# Fitting a nanobody to a helix and strand of an HPr domain

This site poses a problem of mixed chemistry. A helix carries nonpolar side chains among acidic ones, while the neighbouring strand offers arginines and backbone hydrogen-bonding groups. A binder has to cover the greasy surface without burying polar groups unpartnered.

The target is an HPr domain-containing protein from Paenibacillaceae, possibly a single domain of it, and the binder is a nanobody. All structures and binding effects here are computed, and none comes from experiment.

Target: MSGIGTKEIIDINRTASGFESSIVLHAGGRCIDVKSILGLTVTLVRDECYTLEIHGPDEVDAAVALLDAFAAAGLRVRMK

Starting nanobody: EVQLVESGGGLVQAGGSLRLSCVASGISSLTDQMAWYRQPPGNERDWVATIIGEKAAYADSVKGRFTVSRDNAKNTLYLQMNSLEPEDTATYYCWDYELFIWGQGTLVTVSS

Folding the sequences together gives this model.
């Protein structure tokens, strides 16, 4: 199982950027702003489950969209 | 082996109600992040509803008519479908975002 590529990272970033809520990925003890493409330079692998933290006025809609975007990339995430 | 098994589908007249069940086996508890999808005949699978912990979101076409819920003691996810319309005819699937598995589906047919 290899990590995800640039296309998947771009798709996740674009999805997150459509929401007003803050969207933070917890990976390897780091907090990564999913709306920052530069922040998403970390390697994400499909055999781990990462944590998403989402807060804001559209947080429920954002959570559903991000669950779907990560799933499309083959990535498991759990909402904090 | 972990499996999701849907049940409760059948033939119902428009305006009627059905409650679908999705039972998880091979695991001690449901995960917090599950969804219902449906596939109308000859079409792609469409999102219906997602539950995350105690919060739920719904597709516009089913808001106010469908309710997703869970019973953790029974390892069961439910979809209560009220005021059914012929366009709700589909095979309904449950999906688990953490386990990455689909159920086999249960057919709902709504006659006019």
């Amino acid at each position: 199982m290899s990590g995800i590529g640039t296309k998947e990272i771009i798709d996740i970033n674009r999805t997150a950027s459509g929401f007003e809520s803050s969207i933070v990925l917890h990976a390897g003890g780091r907090c990564i702003d999913v709306k920052s493409i530069l922040g998403l330079t970390v390697t994400l692998v499909r055999d781990e489950c990462y944590t998403l933290e989402i807060h804001g006025p559209d947080e429920v809609d954002a959570a559903v969209a991000l669950l779907d975007a990560f799933a499309a990339a083959g990535l498991r995430v759990r909402m904090k | 082996e972990v499996q999701l098994v849907e049940s409760g589908g059948g033939l119902v007249q428009a305006g009627g109600s059905l409650r679908l069940s999705c039972v998880a086996s091979g695991i001690s508890s449901l995960t917090d992040q599950m969804a219902w999808y449906r596939q109308p005949p000859g079409n792609e699978r469409d999102w219906v509803a997602t539950i995350i912990g105690e919060k739920a979101a719904y597709a516009d076409s089913v808001k106010g008519r469908f309710t997703v819920s869970r019973d953790n003691a029974k390892n069961t996810l439910y979809l209560q479908m009220n005021s059914l319309e012929p366009e709700d005819t589909a095979t309904y699937y449950c999906w688990d975002y953490e386990l990455f598995i689909w159920g086999q589906g249960t057919l709902v047919t709504v006659s006019s």

Numbering runs sequentially along each chain, without an antibody scheme. Initially, the binder's CDR2 loop and framework Trp47 meet the target helix, and framework Tyr37 hydrogen-bonds to target Asp68. CDR1 reaches the strand, while CDR3 spans helix and strand.

Each mutant is built from, and compared with, the best design so far. Replacements are all in the binder and are dropped unless described as kept. They come in pairs, so explanations are inferences.

## CDR2 and the helix

Problem: How does I52V/A57I, both in CDR2, affect the design?

Solution: It is predicted to bind much worse. Ile52 rests against target Ala63, Leu67 and Met79, whereas the shorter valine only grazes the last two. Ile57 covers target Val60 and Val64 better than alanine, but apparently cannot compensate. Binder Lys55 also loses its salt bridge to target Glu59.

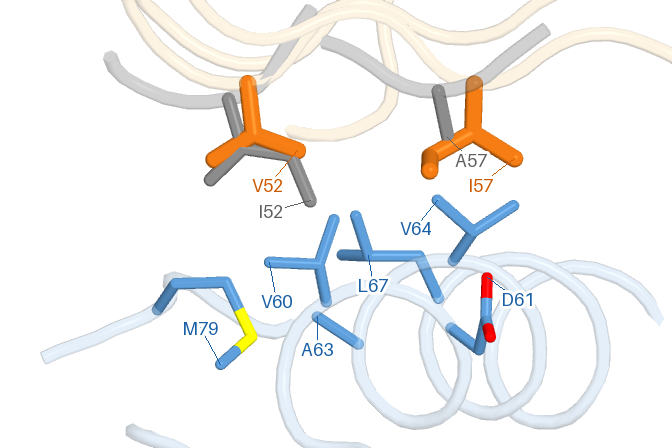
Close-up of I52V/A57I, with old side chains gray, new ones orange and target residues, including Val60, Val64, Leu67 and Met79, blue. Each close-up shows one of several predicted models, with close polar atoms joined by dashes; the discussion ignores those that don't recur across predictions.

Problem: What follows from I52F/Y97M, in CDR2 and CDR3?

Solution: Predicted binding is greatly reduced. Phe52 trades target Met79 for Val60. Met97 keeps tyrosine's contact with target Leu67 but, lacking a hydroxyl, cannot reproduce its hydrogen bond to Asp68. A new salt bridge from binder Asp32 to target Arg78 seems insufficient.

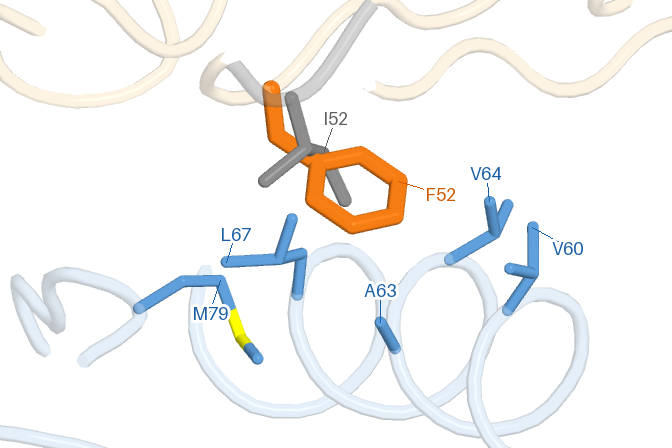
I52F with target Val60, Ala63, Leu67 and Met79.

## CDR3 between helix and strand

Problem: How does the CDR3 mutant Y97D/F100P fare?

Solution: It is predicted to bind far worse, with no reliable placement on the target. Aspartate would bring negative charge near target Asp68. Proline cannot supply the ring that Phe100 lays across target Ala71, Gly74, Leu75 and Arg76.

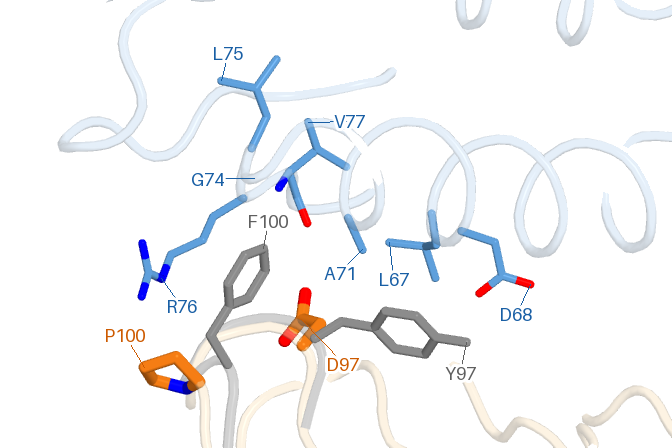
Y97D/F100P, overlaid on the earlier pose, with target Leu67, Asp68, Ala71 and Arg76.

Problem: What does Q33I/Y97N, in CDR1 and CDR3, do?

Solution: Predicted binding is sharply reduced, and the binding mode becomes uncertain. Gln33 hydrogen-bonds to the backbone of target Val77 and Met79, which an isoleucine side chain cannot do. Asparagine probably covers target Leu67 less well than Tyr97.

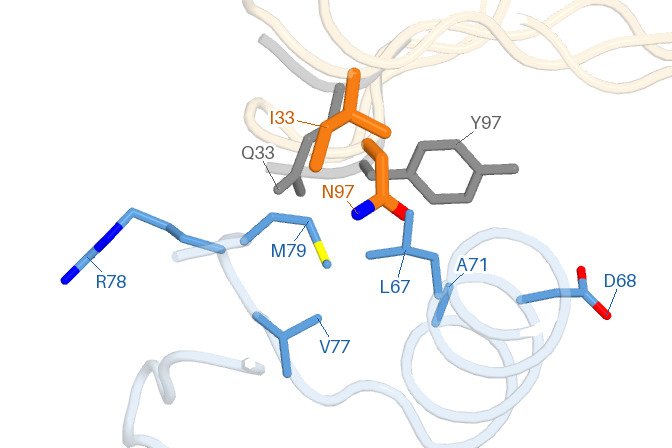
Q33I/Y97N with target Leu67, Asp68, Val77 and Met79.

Problem: What happens with Y97R/L99G in CDR3?

Solution: This mutant is predicted to bind much worse, and its position is unresolved. Arginine might pair with target Asp68, but it replaces the ring against Leu67. Leu99 only brushes target Arg76, though glycine could loosen the loop.

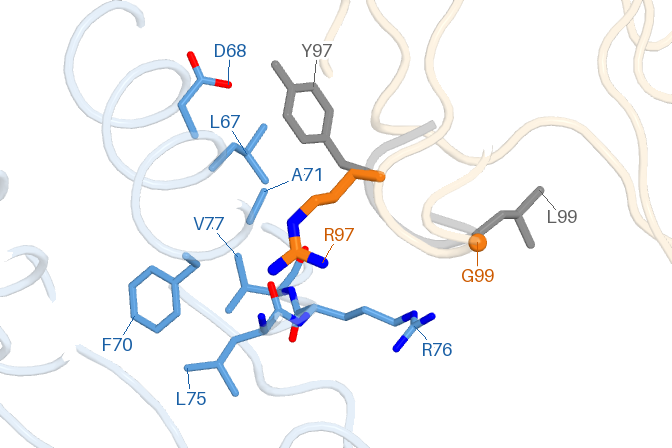
Y97R/L99G, overlaid on the earlier pose, with target Leu67, Asp68 and Arg76.

Problem: Where does W95G/Y97L, also in CDR3, leave the design?

Solution: Predicted binding is heavily reduced. Leu97 still meets target Leu67 but gives up the contact and hydrogen bond with Asp68. Trp95 only skims target Ala71, and glycine makes no lasting contact. Removing so large a ring may also deprive the loop of support.

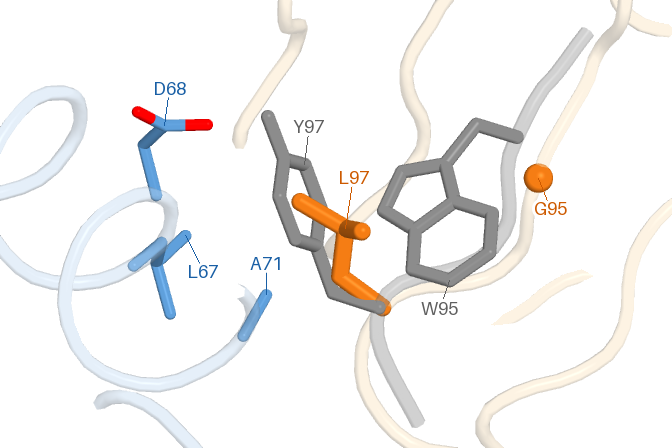
W95G/Y97L with target Leu67, Asp68 and Ala71.

Problem: How does CDR3 respond to L99N/F100W?

Solution: The mutant is predicted to bind far worse, and no dependable complex emerges. Asparagine replaces a leucine at the interface's fringe. Tryptophan is bulkier than Phe100 and may fit less comfortably around target Gly74 and Leu75, but the cause remains unclear.

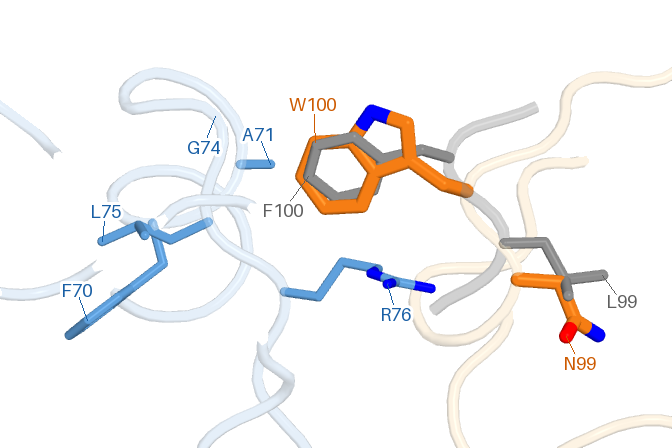
L99N/F100W with target Ala71, Gly74, Leu75 and Arg76.

Problem: What is the effect of W95F/F100Y in CDR3?

Solution: Predicted binding is improved. The smaller Phe95 settles against target Ala71. Tyr100 preserves phenylalanine's contacts, and its added hydroxyl is the likely source of a new hydrogen bond to the Ala71 backbone. Binder Tyr97 now reaches Ala71 too, and forms a backbone-to-backbone hydrogen bond with target Val77.

These gains seem to outweigh lost links from binder Gln33, Lys55 and Tyr97 to target Met79, Glu59 and Asp68, respectively. Both replacements are kept, making this the best design so far.

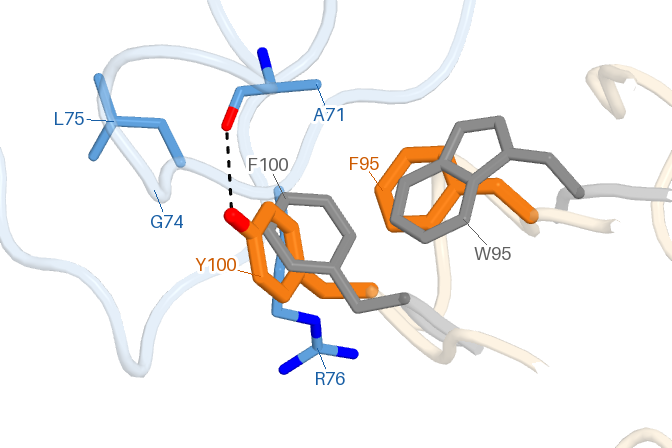
W95F/F100Y with target Ala71, Gly74, Leu75 and Arg76.

Problem: How does Y97R/Y100L in CDR3 compare?

Solution: It is predicted to bind much worse, with no trustworthy orientation. Both rings flanking target Ala71 are gone. Arginine puts charge by a nonpolar patch, and leucine has no hydroxyl to offer the Ala71 backbone.

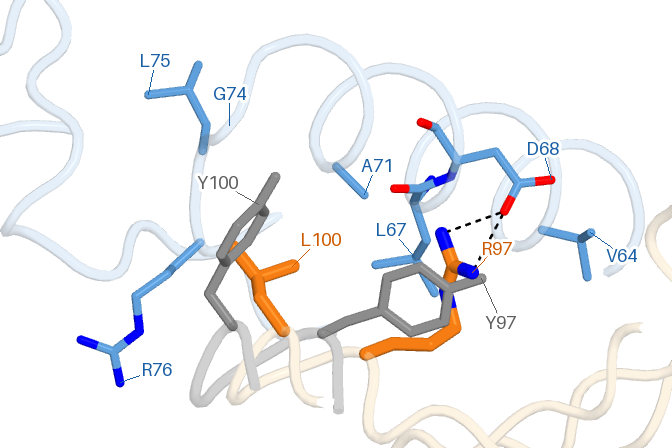
Y97R/Y100L with target Leu67, Ala71, Leu75 and Arg76.

## The strand edge and neighbouring surfaces

Problem: What comes of Q33F/L99F, in CDR1 and CDR3?

Solution: Predicted binding is greatly reduced, and the complex is poorly defined. Gln33 lies against target Leu67 and Arg78, where a rigid ring may crowd the strand. Phe99 adds bulk where leucine has only glancing contact with target Arg76.

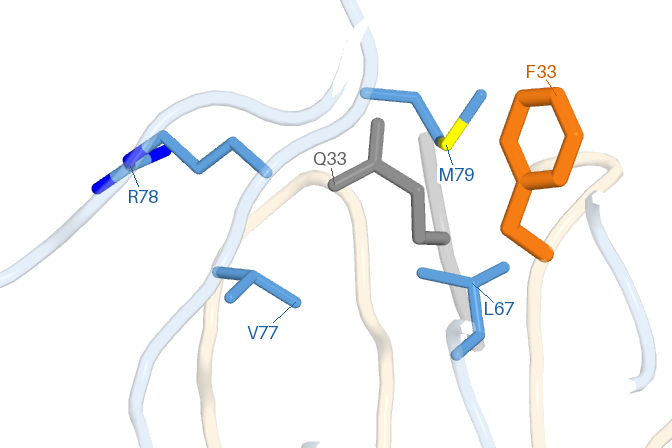
Q33F with target Leu67, Val77, Arg78 and Met79.

Problem: What does Y97D/L99F do to CDR3?

Solution: The mutant is predicted to bind far worse and cannot be placed with confidence. Aspartate removes the ring covering target Leu67 and Ala71 and would approach acidic Asp68. The share due to Phe99, near target Arg76, is unknown.

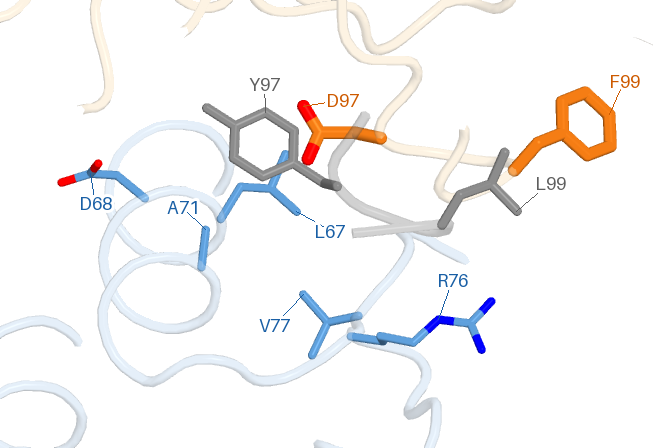
Y97D/L99F with target Leu67, Asp68, Ala71 and Arg76.

Problem: How does I52T/E98R, in CDR2 and CDR3, perform?

Solution: Predicted binding is sharply reduced, leaving no convincing arrangement. Glu98 hydrogen-bonds along the target strand and forms a salt bridge with Arg78, so reversing its charge probably brings repulsion. Threonine is smaller and more polar than the isoleucine against target Ala63 and Leu67.

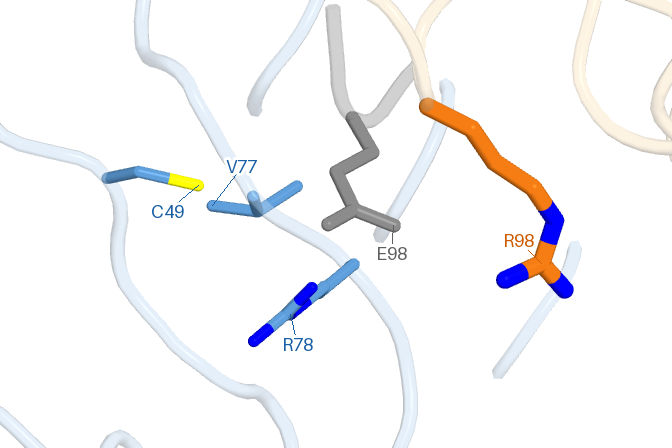
E98R with target Cys49, Val77 and Arg78.

Problem: What results from F95Y/Y97F, which moves a hydroxyl within CDR3?

Solution: It is predicted to bind worse. Tyr95 loses phenylalanine's steady contact with target Ala71. Phe97 retains target Leu67 but loses Ala71 and the Val77 backbone bond. Binder Tyr100 gains contacts with target Cys49 and Val77 while losing its Ala71 hydrogen bond, suggesting that the loop sits differently.

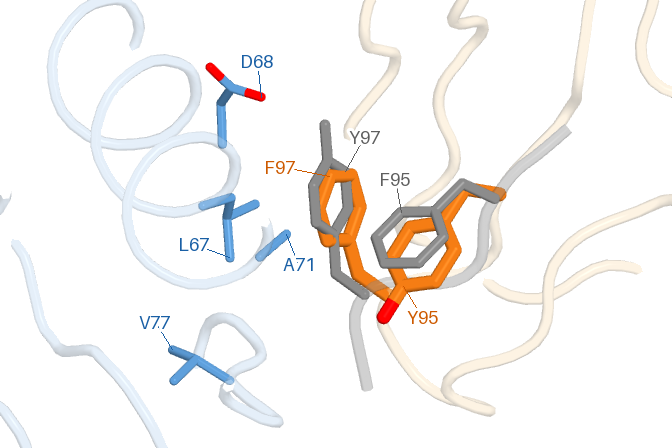
F95Y/Y97F with target Leu67, Asp68, Ala71 and Val77.

Problem: What about Y97I/Y100E in CDR3?

Solution: Predicted binding is heavily reduced, with the docking left in doubt. Branched isoleucine may not span target Leu67 and Ala71 as tyrosine does. Glutamate could attract target Arg76, but lacks a ring to cover Gly74 and Leu75.

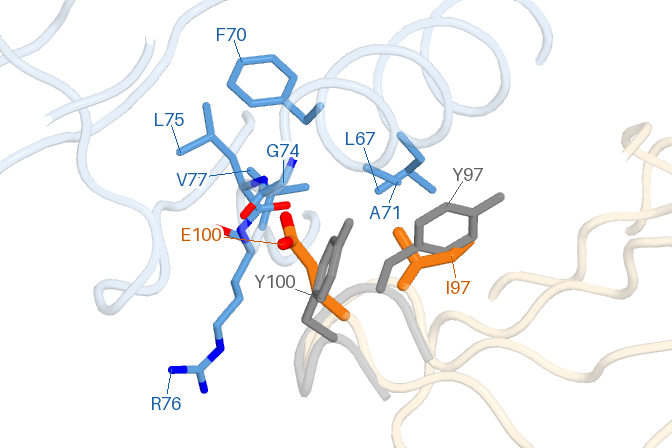
Y97I/Y100E, overlaid on the earlier pose, with target Leu67, Ala71, Leu75 and Arg76.

Problem: How does A57K/Y100W, in CDR2 and CDR3, turn out?

Solution: It is predicted to bind much worse. Lys57 keeps alanine's contact with target Val64, adding Val60 and a salt bridge to Asp61. Trp100 covers the same residues as tyrosine but loses the hydrogen bond to target Ala71, and binder Tyr97 loses its bond to target Val77. Those backbone bonds may matter more than the added charge pair.

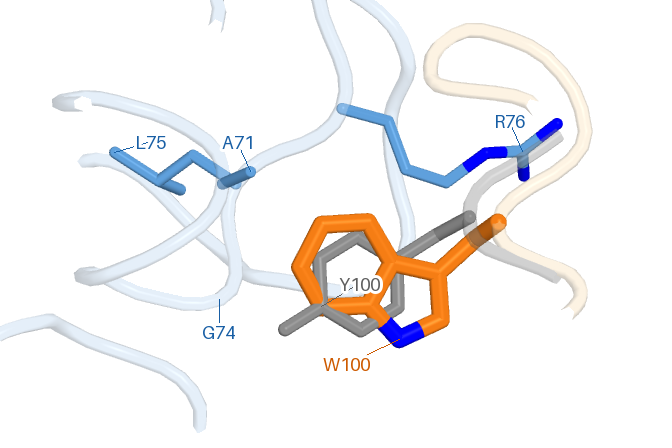
Y100W with target Ala71, Gly74, Leu75 and Arg76.

## Positions 33, 50, 52 and 100 across the site

Problem: What changes with Q33N/T50V, in CDR1 and CDR2?

Solution: The mutant is predicted to bind better. The shorter Asn33 gives up target Leu67, stays against Arg78 and hydrogen-bonds to the Met79 backbone. Val50 meets target Val64 as threonine does, with a methyl in place of the hydroxyl, which plausibly suits that nonpolar partner.

Binder Lys55 regains its salt bridge to target Glu59, and binder Trp47 reaches target Asp68, although binder Asp46 now sits near that same negative charge. Both replacements are carried into the best design so far.

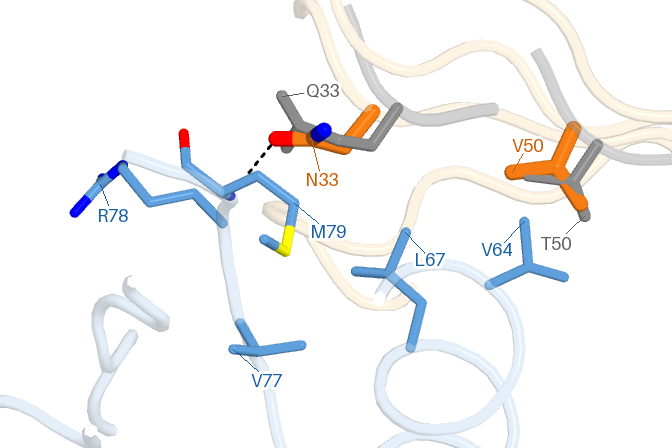
Q33N/T50V with target Val64, Leu67, Arg78 and Met79.

Problem: What is the outcome of N33L/I52L, in CDR1 and CDR2?

Solution: Predicted binding is greatly reduced, and the nanobody shifts. Leu33 abandons the strand and its hydrogen bond for target Ala63, Val64 and Leu67. Leu52 keeps target Met79 but exchanges Ala63 and Leu67 for Val60. Binder Tyr37 loses its bond to target Asp68. The new nonpolar contacts appear to cost polar anchors.

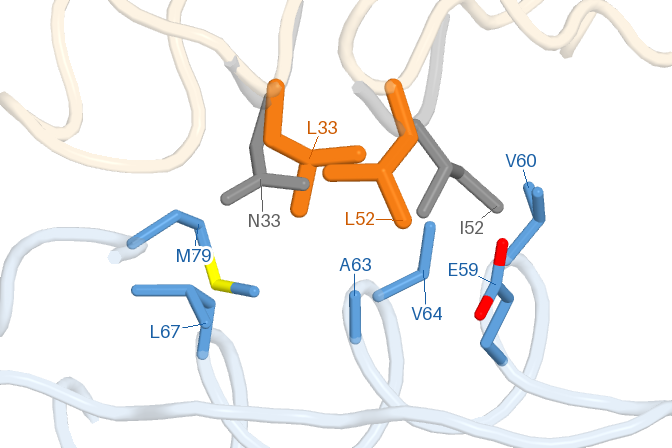
N33L/I52L, with the old binder overlaid on the new pose, beside target Val60, Val64, Leu67 and Met79.

Problem: How does N33R/Y100R, in CDR1 and CDR3, behave?

Solution: It is predicted to bind far worse, with no credible binding geometry. Both replacements remove side chains that hydrogen-bond to target backbone. They would also put positive charges near target Arg78 and Arg76, making repulsion likely.

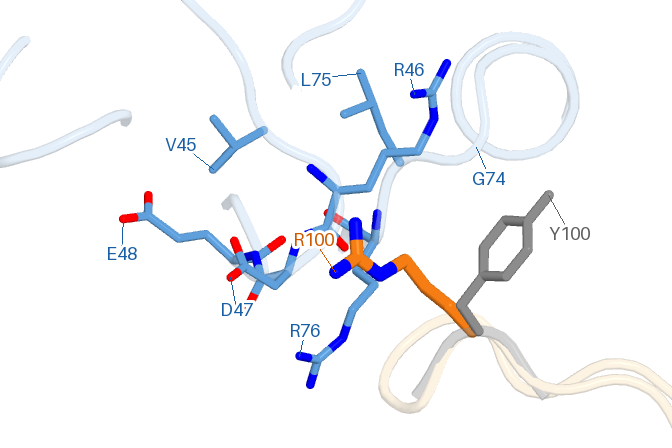
Y100R, overlaid on the earlier pose, with target Gly74, Leu75 and Arg76.

Problem: What does V50I/Y100D, in CDR2 and CDR3, bring?

Solution: Predicted binding is sharply reduced. Ile50 touches target Val64 just as valine does. Asp100 retains only target Arg76, losing Ala71, Gly74, Leu75 and the hydrogen bond, which is the more evident explanation. The salt bridge from binder Lys55 to target Glu59 also disappears.

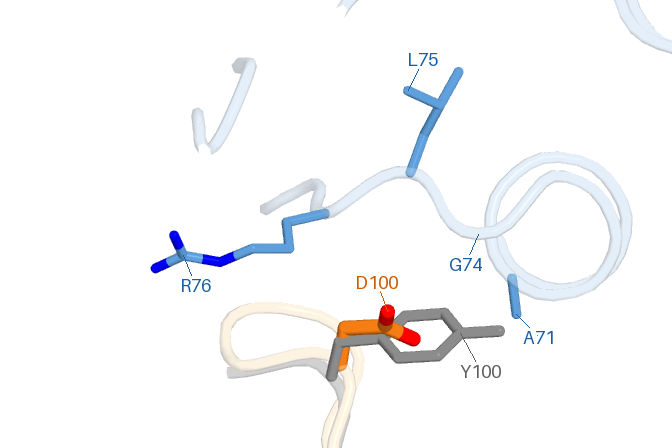
Y100D with target Ala71, Gly74, Leu75 and Arg76.

## The complete interface

The best design overall carries Q33N/T50V/W95F/F100Y. It is predicted to bind far better than the starting nanobody, and its interface is modelled with confidence.

Final nanobody: EVQLVESGGGLVQAGGSLRLSCVASGISSLTDNMAWYRQPPGNERDWVAVIIGEKAAYADSVKGRFTVSRDNAKNTLYLQMNSLEPEDTATYYCFDYELYIWGQGTLVTVSS

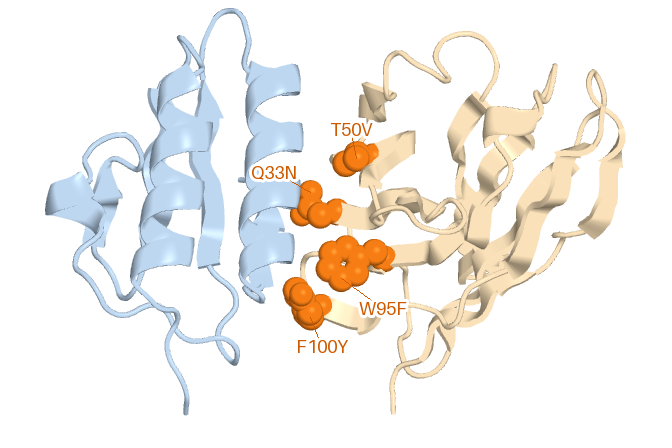
The final complex, with the target pale blue, the binder pale orange and side chains that differ from the start as orange spheres.

## What this target wants from a binder

The predictions favor aromatic CDR3 side chains around target Ala71: phenylalanine at binder position 95, tyrosine at 97 reaching Leu67, and tyrosine at 100 covering Gly74 to Arg76 while hydrogen-bonding to the Ala71 backbone.

Along the strand, they favor short, polar Asn33 for the target's Met79 backbone and acidic Glu98 opposite Arg78. Over the helix, they favor nonpolar Val50 and Trp47 against target Val64, and Ile52 against Ala63, Leu67 and Met79. Binder Tyr37 and Lys55 give target Asp68 and Glu59 their polar partners.

The predictions argue against replacing Tyr97 or Ile52, putting charged or non-aromatic residues or tryptophan at 100, placing greasy side chains at 33, and adding positive charge opposite the target's arginines. No replacement is tested alone, so these preferences rest on combinations. Together they favor small adjustments that preserve nonpolar fit and hydrogen bonds to the target's backbone.